Nanobody interface design against a Gallaecimonas STAS domain-containing protein

The starting design was a 124-residue nanobody (VHH) that sat with all three CDR loops against a mostly helical face of its target, a STAS domain-containing protein from Gallaecimonas. Every structure and binding effect described here was predicted by computation, not measured.

Target sequence: MSLDIRWQSPELQLAGTLDRNTVPGLWQRRASFVGLKTLAVNGLDKVDTAGLAVLLDLCERYPEVRVTGASERLKKLAELGDLEDILPIEHS

Starting nanobody: QVQLQESGGGLVQAGDSLRLSCAASGRTSDIEAVGWFRQAPGKEREFVAGIWLFLDKTHYADFVKGRFTISRDNVKNTVYLQMNSLKPEDTAVYYCAADTELRDTLLESYFNYWGQGTQVTVSS

The two are predicted to dock like this:
Amino acid sequence: MSLDIRWQSPELQLAGTLDRNTVPGLWQRRASFVGLKTLAVNGLDKVDTAGLAVLLDLCERYPEVRVTGASERLKKLAELGDLEDILPIEHS
Amino acid sequence: QVQLQESGGGLVQAGDSLRLSCAASGRTSDIEAVGWFRQAPGKEREFVAGIWLFLDKTHYADFVKGRFTISRDNVKNTVYLQMNSLKPEDTAVYYCAADTELRDTLLESYFNYWGQGTQVTVSS
């Protein structure tokens, strides 16, 4: 299981698996995405709680960011967890 | 392929505490929520408490009034129901159940995997 991280300012594209095993690579770079405005997650197949935590950290760190391509599961997790204010999912 | 097994039921006196366990096996990574339900003789089965596993978000029936706590142990794939201040009206067969879809409510009809139940009897 792997995570592909593609930074093409101002867009960060994440693809693959975002979980406890892949999060450390993204976590170590979390301050490097200066000017981040779009966090594209349409390529994510799997997100666990560590993955969600790093997504939330990125959104807090870069307050202009919008999250694009969220899966139906991720959208429902945000609603169920009352996270809409801190996980700014963009409408299609 | 999700199997659930309850344990920890028994006979206790009013005011006592009891902890029920719900051990999950099989495709446990597919479980999104676990619920505890109970059925007293002559009554319909009713929701007691539930937990959305990913978020660790809990929900309790109104009659619980802080007496019961649902929790889980990820290493053991086990969900617990801690029942304190037990009353004779808590006497029932307690079932755990699993829902493999992520939903915004814990309706009984959403749960497709059920344990066999464990008897809890509270004497006065």

Residues are numbered sequentially along each chain, not by an antibody scheme. In CDR2, Trp52, Phe54, Leu55 and Lys57 covered a patch built around target Leu52, Leu77 and Leu80. Glu32 of CDR1 paired with target Arg73, and Leu102 of CDR3 lay against target Lys76 and Leu77. Each round mutated the baseline, meaning the best nanobody so far, and mutations were carried forward only where stated.

Round 1 combined Phe54Trp and Leu102Ile. Phe54 had rested on target Asp48, Thr49, Leu52 and Leu77, while Leu102 touched target Lys76 and Leu77, with a backbone hydrogen bond to the lysine. The predicted affinity trailed the baseline's by a wide margin. The variant could not be placed reliably, so the cost of a larger ring could not be separated from that of branching nearer the backbone.

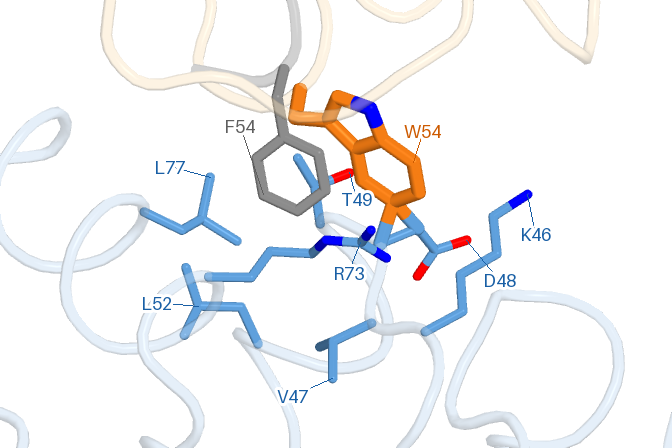
Phe54Trp near target Asp48, Thr49, Leu52 and Leu77, with the old side chain gray, the new one orange and target residues blue. Here and below, any dashes link polar atoms that lie close in one sampled model; only those that persist from model to model count as bonds in the text.

Round 2 tried Trp52Tyr and Leu55Phe. Both original residues touched target Leu80, and Leu55 also reached target Leu77. Our calculations indicated that the pair disfavored complex formation. The new contacts were uncertain, but resizing two side chains that shared one target leucine may have disturbed their fit around it.

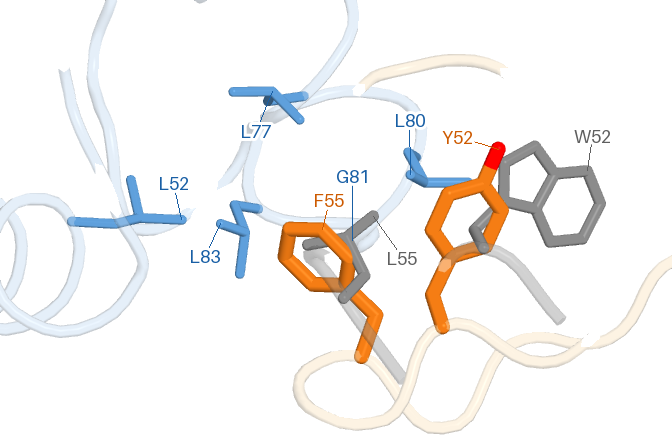
Trp52Tyr and Leu55Phe beside target Leu52, Leu77, Leu80 and Gly81.

Round 3 made Glu32Asp, shortening the residue that formed a salt bridge with target Arg73. This variant was predicted to bind far less tightly than the baseline, and no dependable pose emerged. Aspartate keeps the charge but is one methylene shorter, which suggested that the carboxylate needed glutamate's reach.

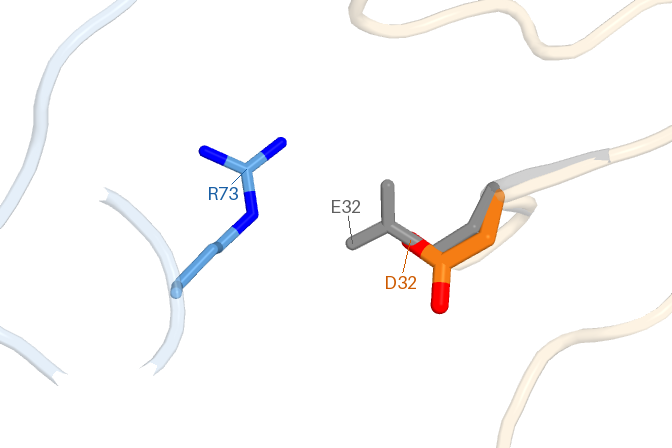
Glu32Asp laid onto the earlier design's pose, with target Arg73.

Round 4 evaluated Trp52Tyr alone, replacing the indole that lay on target Leu80. The computed call was strongly unfavorable. The binding geometry was unresolved, though tyrosine's smaller, more polar ring probably covered the leucine less well. The milder loss in round 2 hinted that Leu55Phe had partly compensated.

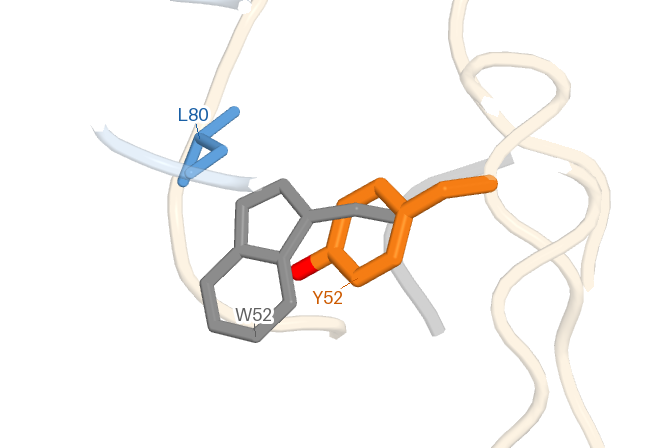
Trp52Tyr next to target Leu80.

Round 5 paired Trp52Phe with Leu55Trp, shrinking the residue over target Leu80 and enlarging the one over target Leu77 and Leu80. The modelled affinity fell far short of the baseline's. No trustworthy contacts were available, but a tryptophan at binder position 55 apparently could not stand in for the one removed at 52.

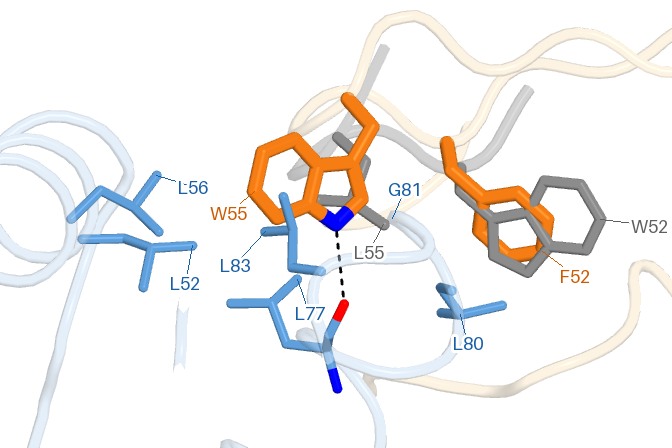
Trp52Phe and Leu55Trp among target Leu52, Leu56, Leu77, Leu80 and Leu83.

Round 6 introduced Leu102Gln and Asp104Glu in CDR3. Leu102 had leaned on target Lys76 and Leu77, whereas Asp104 only grazed target Leu80. Calculations indicated that the mutations strongly disfavored the complex and left its arrangement in doubt. Putting a polar amide at a hydrophobic contact was a plausible cause, although the longer acid could have contributed.

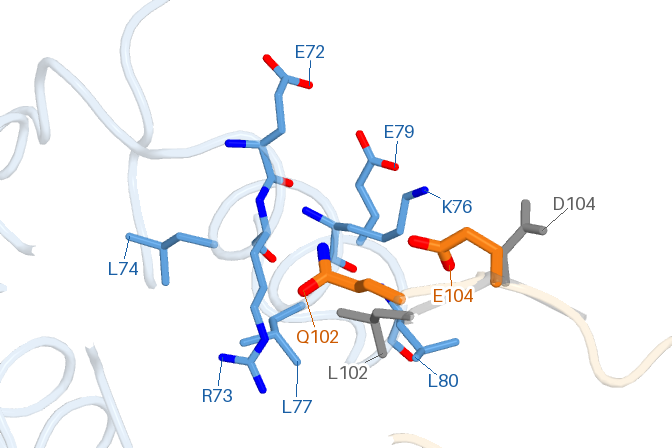
Leu102Gln and Asp104Glu overlaid on the earlier pose, near target Arg73, Lys76, Leu77, Glu79 and Leu80.

Round 7 tested Lys57Arg with Leu102Phe. Lys57 lay against target Leu80 and hydrogen-bonded to its backbone, and Leu102 met target Lys76 and Leu77. The variant was expected to bind much more weakly than the baseline. It had no well-defined placement. Charge and hydrophobicity were conserved, so the bulk or shape of either replacement may have been the problem.

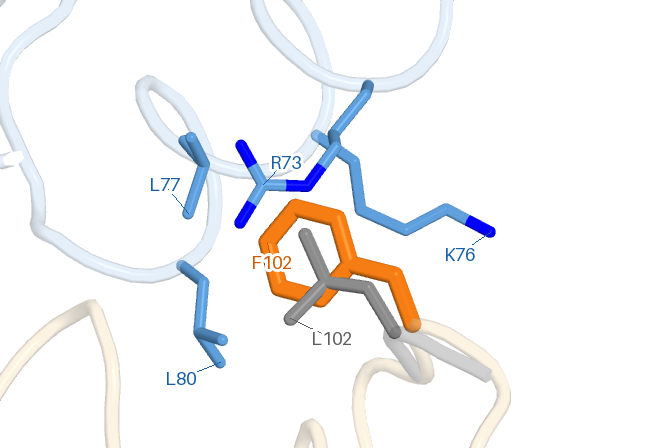
Leu102Phe superimposed on the earlier pose, with target Arg73, Lys76, Leu77 and Leu80.

Round 8 combined Leu55Arg with Leu102Phe, replacing two binder leucines that together touched target Lys76, Leu77 and Leu80. The predicted effect on binding was strongly unfavorable. The model did not settle on a pose. A charge would be costly to bury among the target's leucines, but Leu102Phe, shared with round 7, was also a suspect.

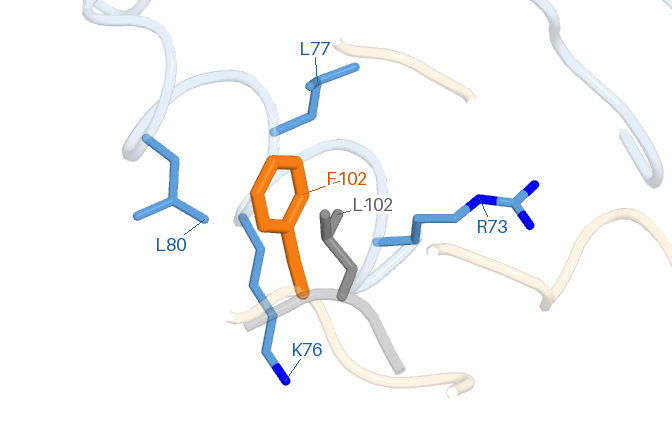
Leu102Phe beside target Arg73, Lys76, Leu77 and Leu80.

Round 9 made Leu55Ile and Asp104Thr. Leu55 spanned target Leu77 and Leu80, and Asp104 just brushed the latter. The predicted affinity roughly equalled that of the baseline, which stayed in place. Thr104 packed against target Lys76, Glu79 and Leu80, but Ile55 lost target Leu77 and binder Phe54 lost target Leu52. A gain in CDR3 may have offset a loss in CDR2.

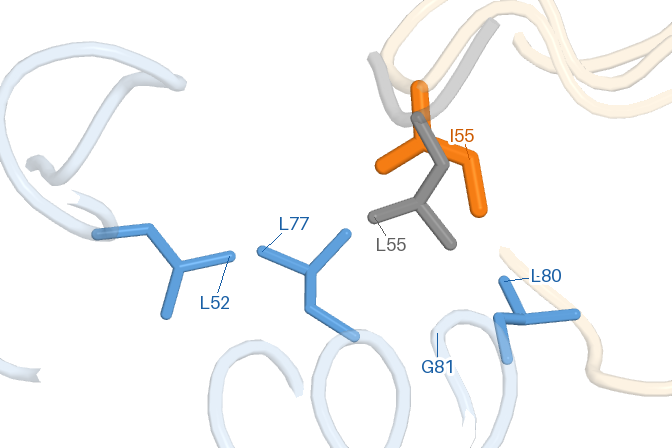
Leu55Ile near target Leu52, Leu77, Leu80 and Gly81.

Round 10 brought together Phe54Trp and Leu55Phe. Phe54 had touched target Asp48, Thr49, Leu52 and Leu77, and Leu55 target Leu77 and Leu80. Our calculations indicated that the pair favored complex formation, and the variant became the baseline.

The pose shifted, placing Trp54 on target Thr49 and Leu52, and Phe55 on target Leu52, Leu80 and Gly81. Binder Glu32 left target Arg73 for a salt bridge with target Arg20 and a hydrogen bond to Thr49, which also brought it near the like charge of target Asp48. Binder Lys57 lost its hydrogen bond to the target backbone, and Leu102 stopped packing against target Lys76. Each mutation had earlier appeared in a losing pair, so the two larger rings may have suited the hydrophobic patch jointly, or their earlier partners may have masked a benefit.

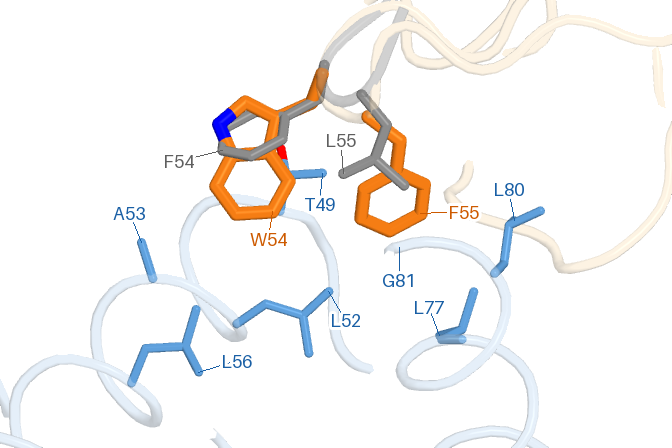
Phe54Trp and Leu55Phe, with the old binder laid onto the new pose, near target Thr49, Leu52, Leu80 and Gly81.

Round 11 made Arg103Asn, at a CDR3 residue in glancing contact with target Leu77 and Leu80. The variant was predicted to bind more tightly than the baseline and replaced it. Asn103 only skimmed target Arg73, Leu77 and Leu80, but new packing appeared between binder Glu32 and target Thr49, and between binder Trp54 and target Ala53. Removing a long, positive side chain near target Arg73 may have let the nanobody seat more closely.

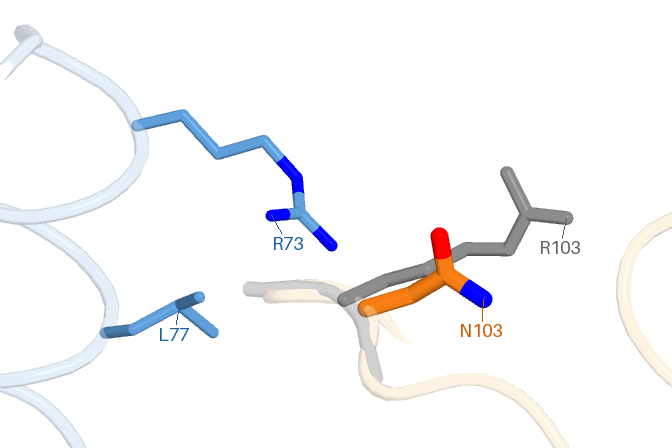
Arg103Asn with target Arg73 and Leu77.

Round 12 tried Trp52Tyr and Trp54Phe. Trp52 still covered target Leu80, and Trp54 lay across target Thr49, Leu52 and Ala53. The computed verdict was strongly unfavorable, with no reliable docking arrangement. Shrinking both rings probably removed too much hydrophobic surface from CDR2.

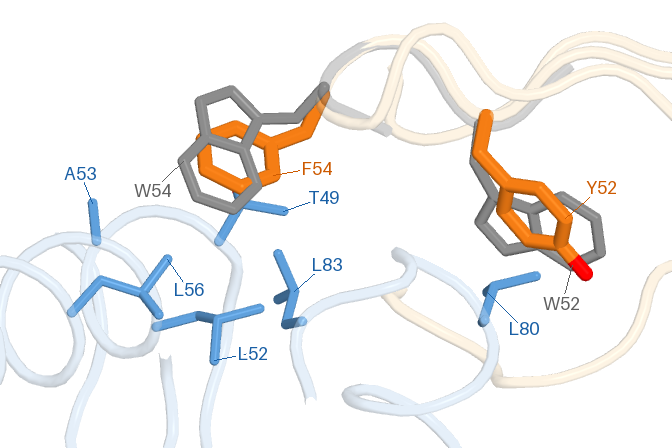
Trp52Tyr and Trp54Phe near target Thr49, Leu52, Ala53 and Leu80.

Round 13 paired Ser29Leu with Phe55Ser. Ser29 scarcely reached target Arg20, while Phe55 sat on target Leu52, Leu80 and Gly81. The expected affinity was far below the baseline's. The new contacts could not be established. Trading a central aromatic ring for a small hydroxyl group seemed the likelier cause, though neither mutation was tested alone.

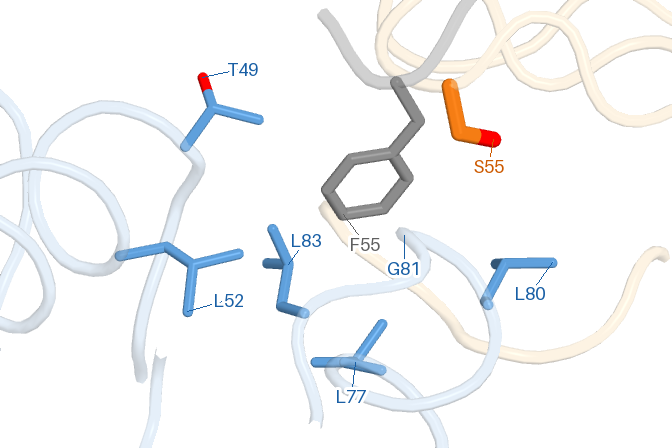
Phe55Ser among target Leu52, Leu77, Leu80 and Gly81.

Round 14 tested Lys57Met and Leu102Phe. By now Lys57 formed a salt bridge with target Asp82, and Leu102 nestled against target Asp48, Thr49, Leu52 and Leu77, with a backbone hydrogen bond to target Arg73. Calculations indicated that the pair heavily disfavored association, and the pose was uncertain. Methionine could not keep the salt bridge, and a rigid phenyl ring may have crowded the leucine's site.

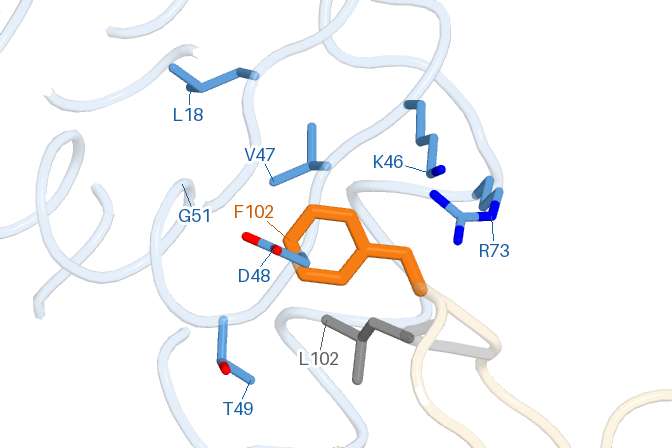
Leu102Phe laid onto the earlier pose, beside target Lys46, Val47, Asp48, Thr49 and Arg73.

Round 15 combined Glu32Gln and Trp52Tyr. Glu32 bridged to target Arg20, sat near Asp48 and hydrogen-bonded to both the side chain and backbone of target Thr49, while Trp52 rested on target Leu80. The variant was modelled as binding far less tightly than the baseline. No convincing pose was found. Neutralizing the carboxylate probably hurt, but Trp52Tyr had been damaging by itself in the original pose and might have sufficed here.

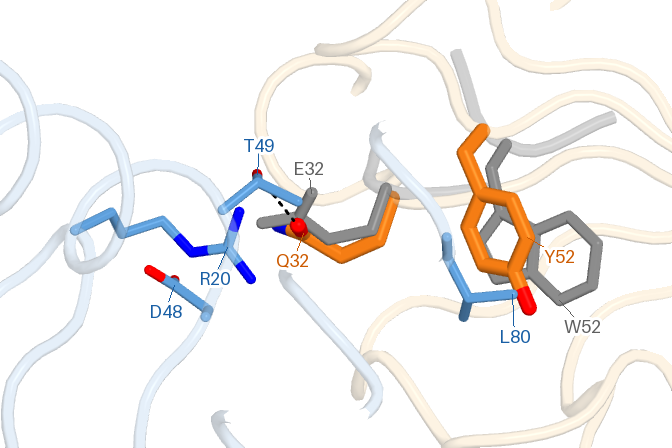
Glu32Gln and Trp52Tyr with target Arg20, Asp48, Thr49 and Leu80.

Round 16 evaluated Trp54Gln and Leu102Val. Trp54 had contacted target Thr49, Leu52 and Ala53, and Leu102 target Asp48, Thr49, Leu52 and Leu77. The prediction was strongly unfavorable. The interface was too uncertain to read, but both mutations cut nonpolar surface facing the same target helix, which likely weakened the packing there.

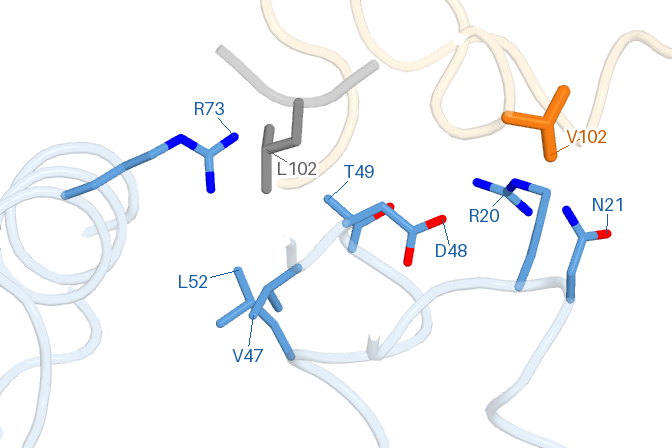
Leu102Val overlaid on the earlier pose, near target Asp48, Thr49, Leu52 and Arg73.

Round 17 made Asp30Glu in CDR1, where the aspartate lay against target Arg20 and formed a salt bridge with it. The computed affinity about matched the baseline's, and the mutation was not kept. Glu30 still touched the arginine but lost the salt bridge. That ion pair may have contributed little, perhaps because binder Glu32 also engaged the same arginine.

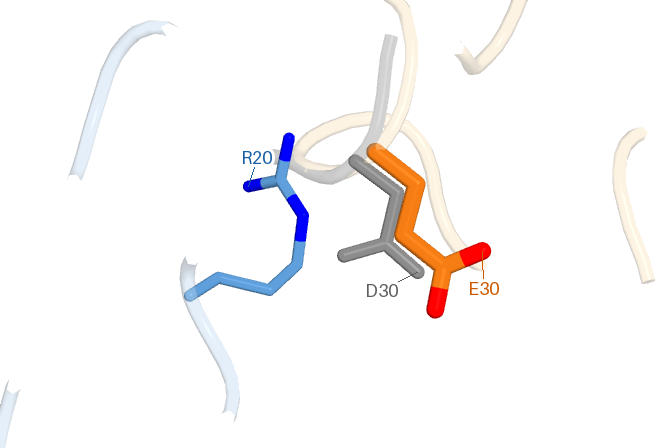
Asp30Glu beside target Arg20.

Round 18 tested Trp54Phe alone, restoring the original residue where tryptophan covered target Thr49, Leu52 and Ala53. Our calculations indicated that this strongly disfavored complex formation. Phe54 kept only target Thr49, suggesting that in the shifted pose the larger indole was needed to reach along the helix to target Leu52 and Ala53.

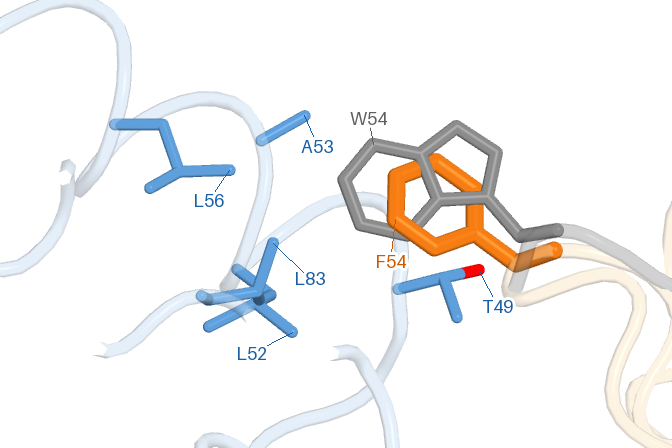
Trp54Phe near target Thr49, Leu52, Ala53, Leu56 and Leu83.

Round 19 introduced Val34Met and Asp104Ile. Val34 had no consistent contact with the target, and Asp104 lay against target Lys76. The variant was predicted to bind more tightly than the baseline, and both mutations were kept. Met34 likewise made no lasting contact, while Ile104 packed against target Arg73, Lys76 and Leu77. Isoleucine probably suited the leucine and the aliphatic stems of the two basic residues, although an indirect contribution from Met34 could not be excluded.

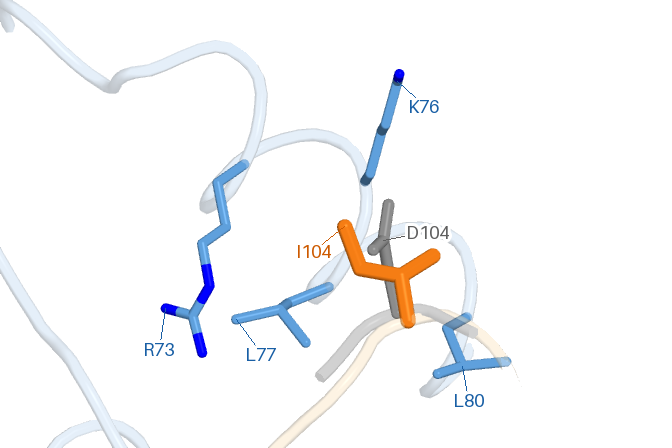
Asp104Ile with target Arg73, Lys76, Leu77 and Leu80.

That variant was the best design overall, carrying Val34Met, Phe54Trp, Leu55Phe, Arg103Asn and Asp104Ile. It was predicted to bind far better than the starting nanobody, and its interface was modelled with confidence.

Final nanobody: QVQLQESGGGLVQAGDSLRLSCAASGRTSDIEAMGWFRQAPGKEREFVAGIWLWFDKTHYADFVKGRFTISRDNVKNTVYLQMNSLKPEDTAVYYCAADTELNITLLESYFNYWGQGTQVTVSS

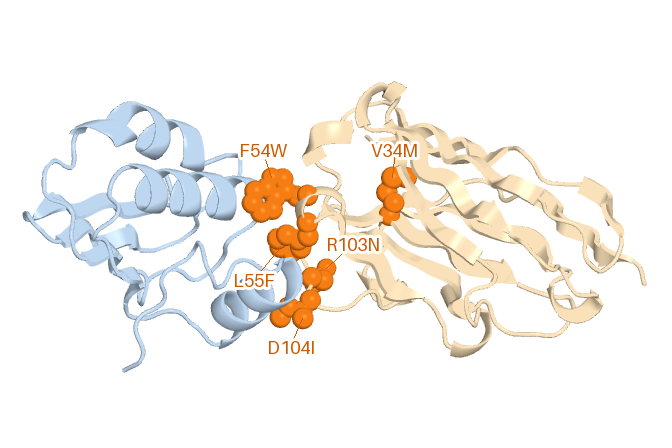
The whole final complex, with the target pale blue, the binder pale orange and side chains that differ from the start as orange spheres.

Against this target, the predictions favored an aromatic CDR2 over the leucine-rich helices. Binder Trp52 covered target Leu80, Trp54 spanned target Thr49, Leu52, Ala53 and Leu56, and Phe55 met target Leu52, Leu77, Leu80 and Gly81. Single mutations supported both tryptophans, whereas Phe55 was judged only in pairs. In CDR3 the preferred set was leucine at 102, against target Asp48, Thr49 and Leu77, neutral asparagine over arginine at 103, and hydrophobic isoleucine at 104, which arrived together with Met34.

Around that core, the favored design offered complementary charges. Binder Glu32 engaged target Arg20 and Thr49, Lys57 paired with target Asp82, and Glu101, never mutated, paired with target Lys46. Either acid served at binder position 30, beside target Arg20. The predictions argued most directly against smaller rings at binder positions 52 and 54 and, in the original pose, a shorter acid at 32. They also discouraged polar or charged residues at 55 and every replacement tried for Lys57 or Leu102, although that evidence came only from paired mutations.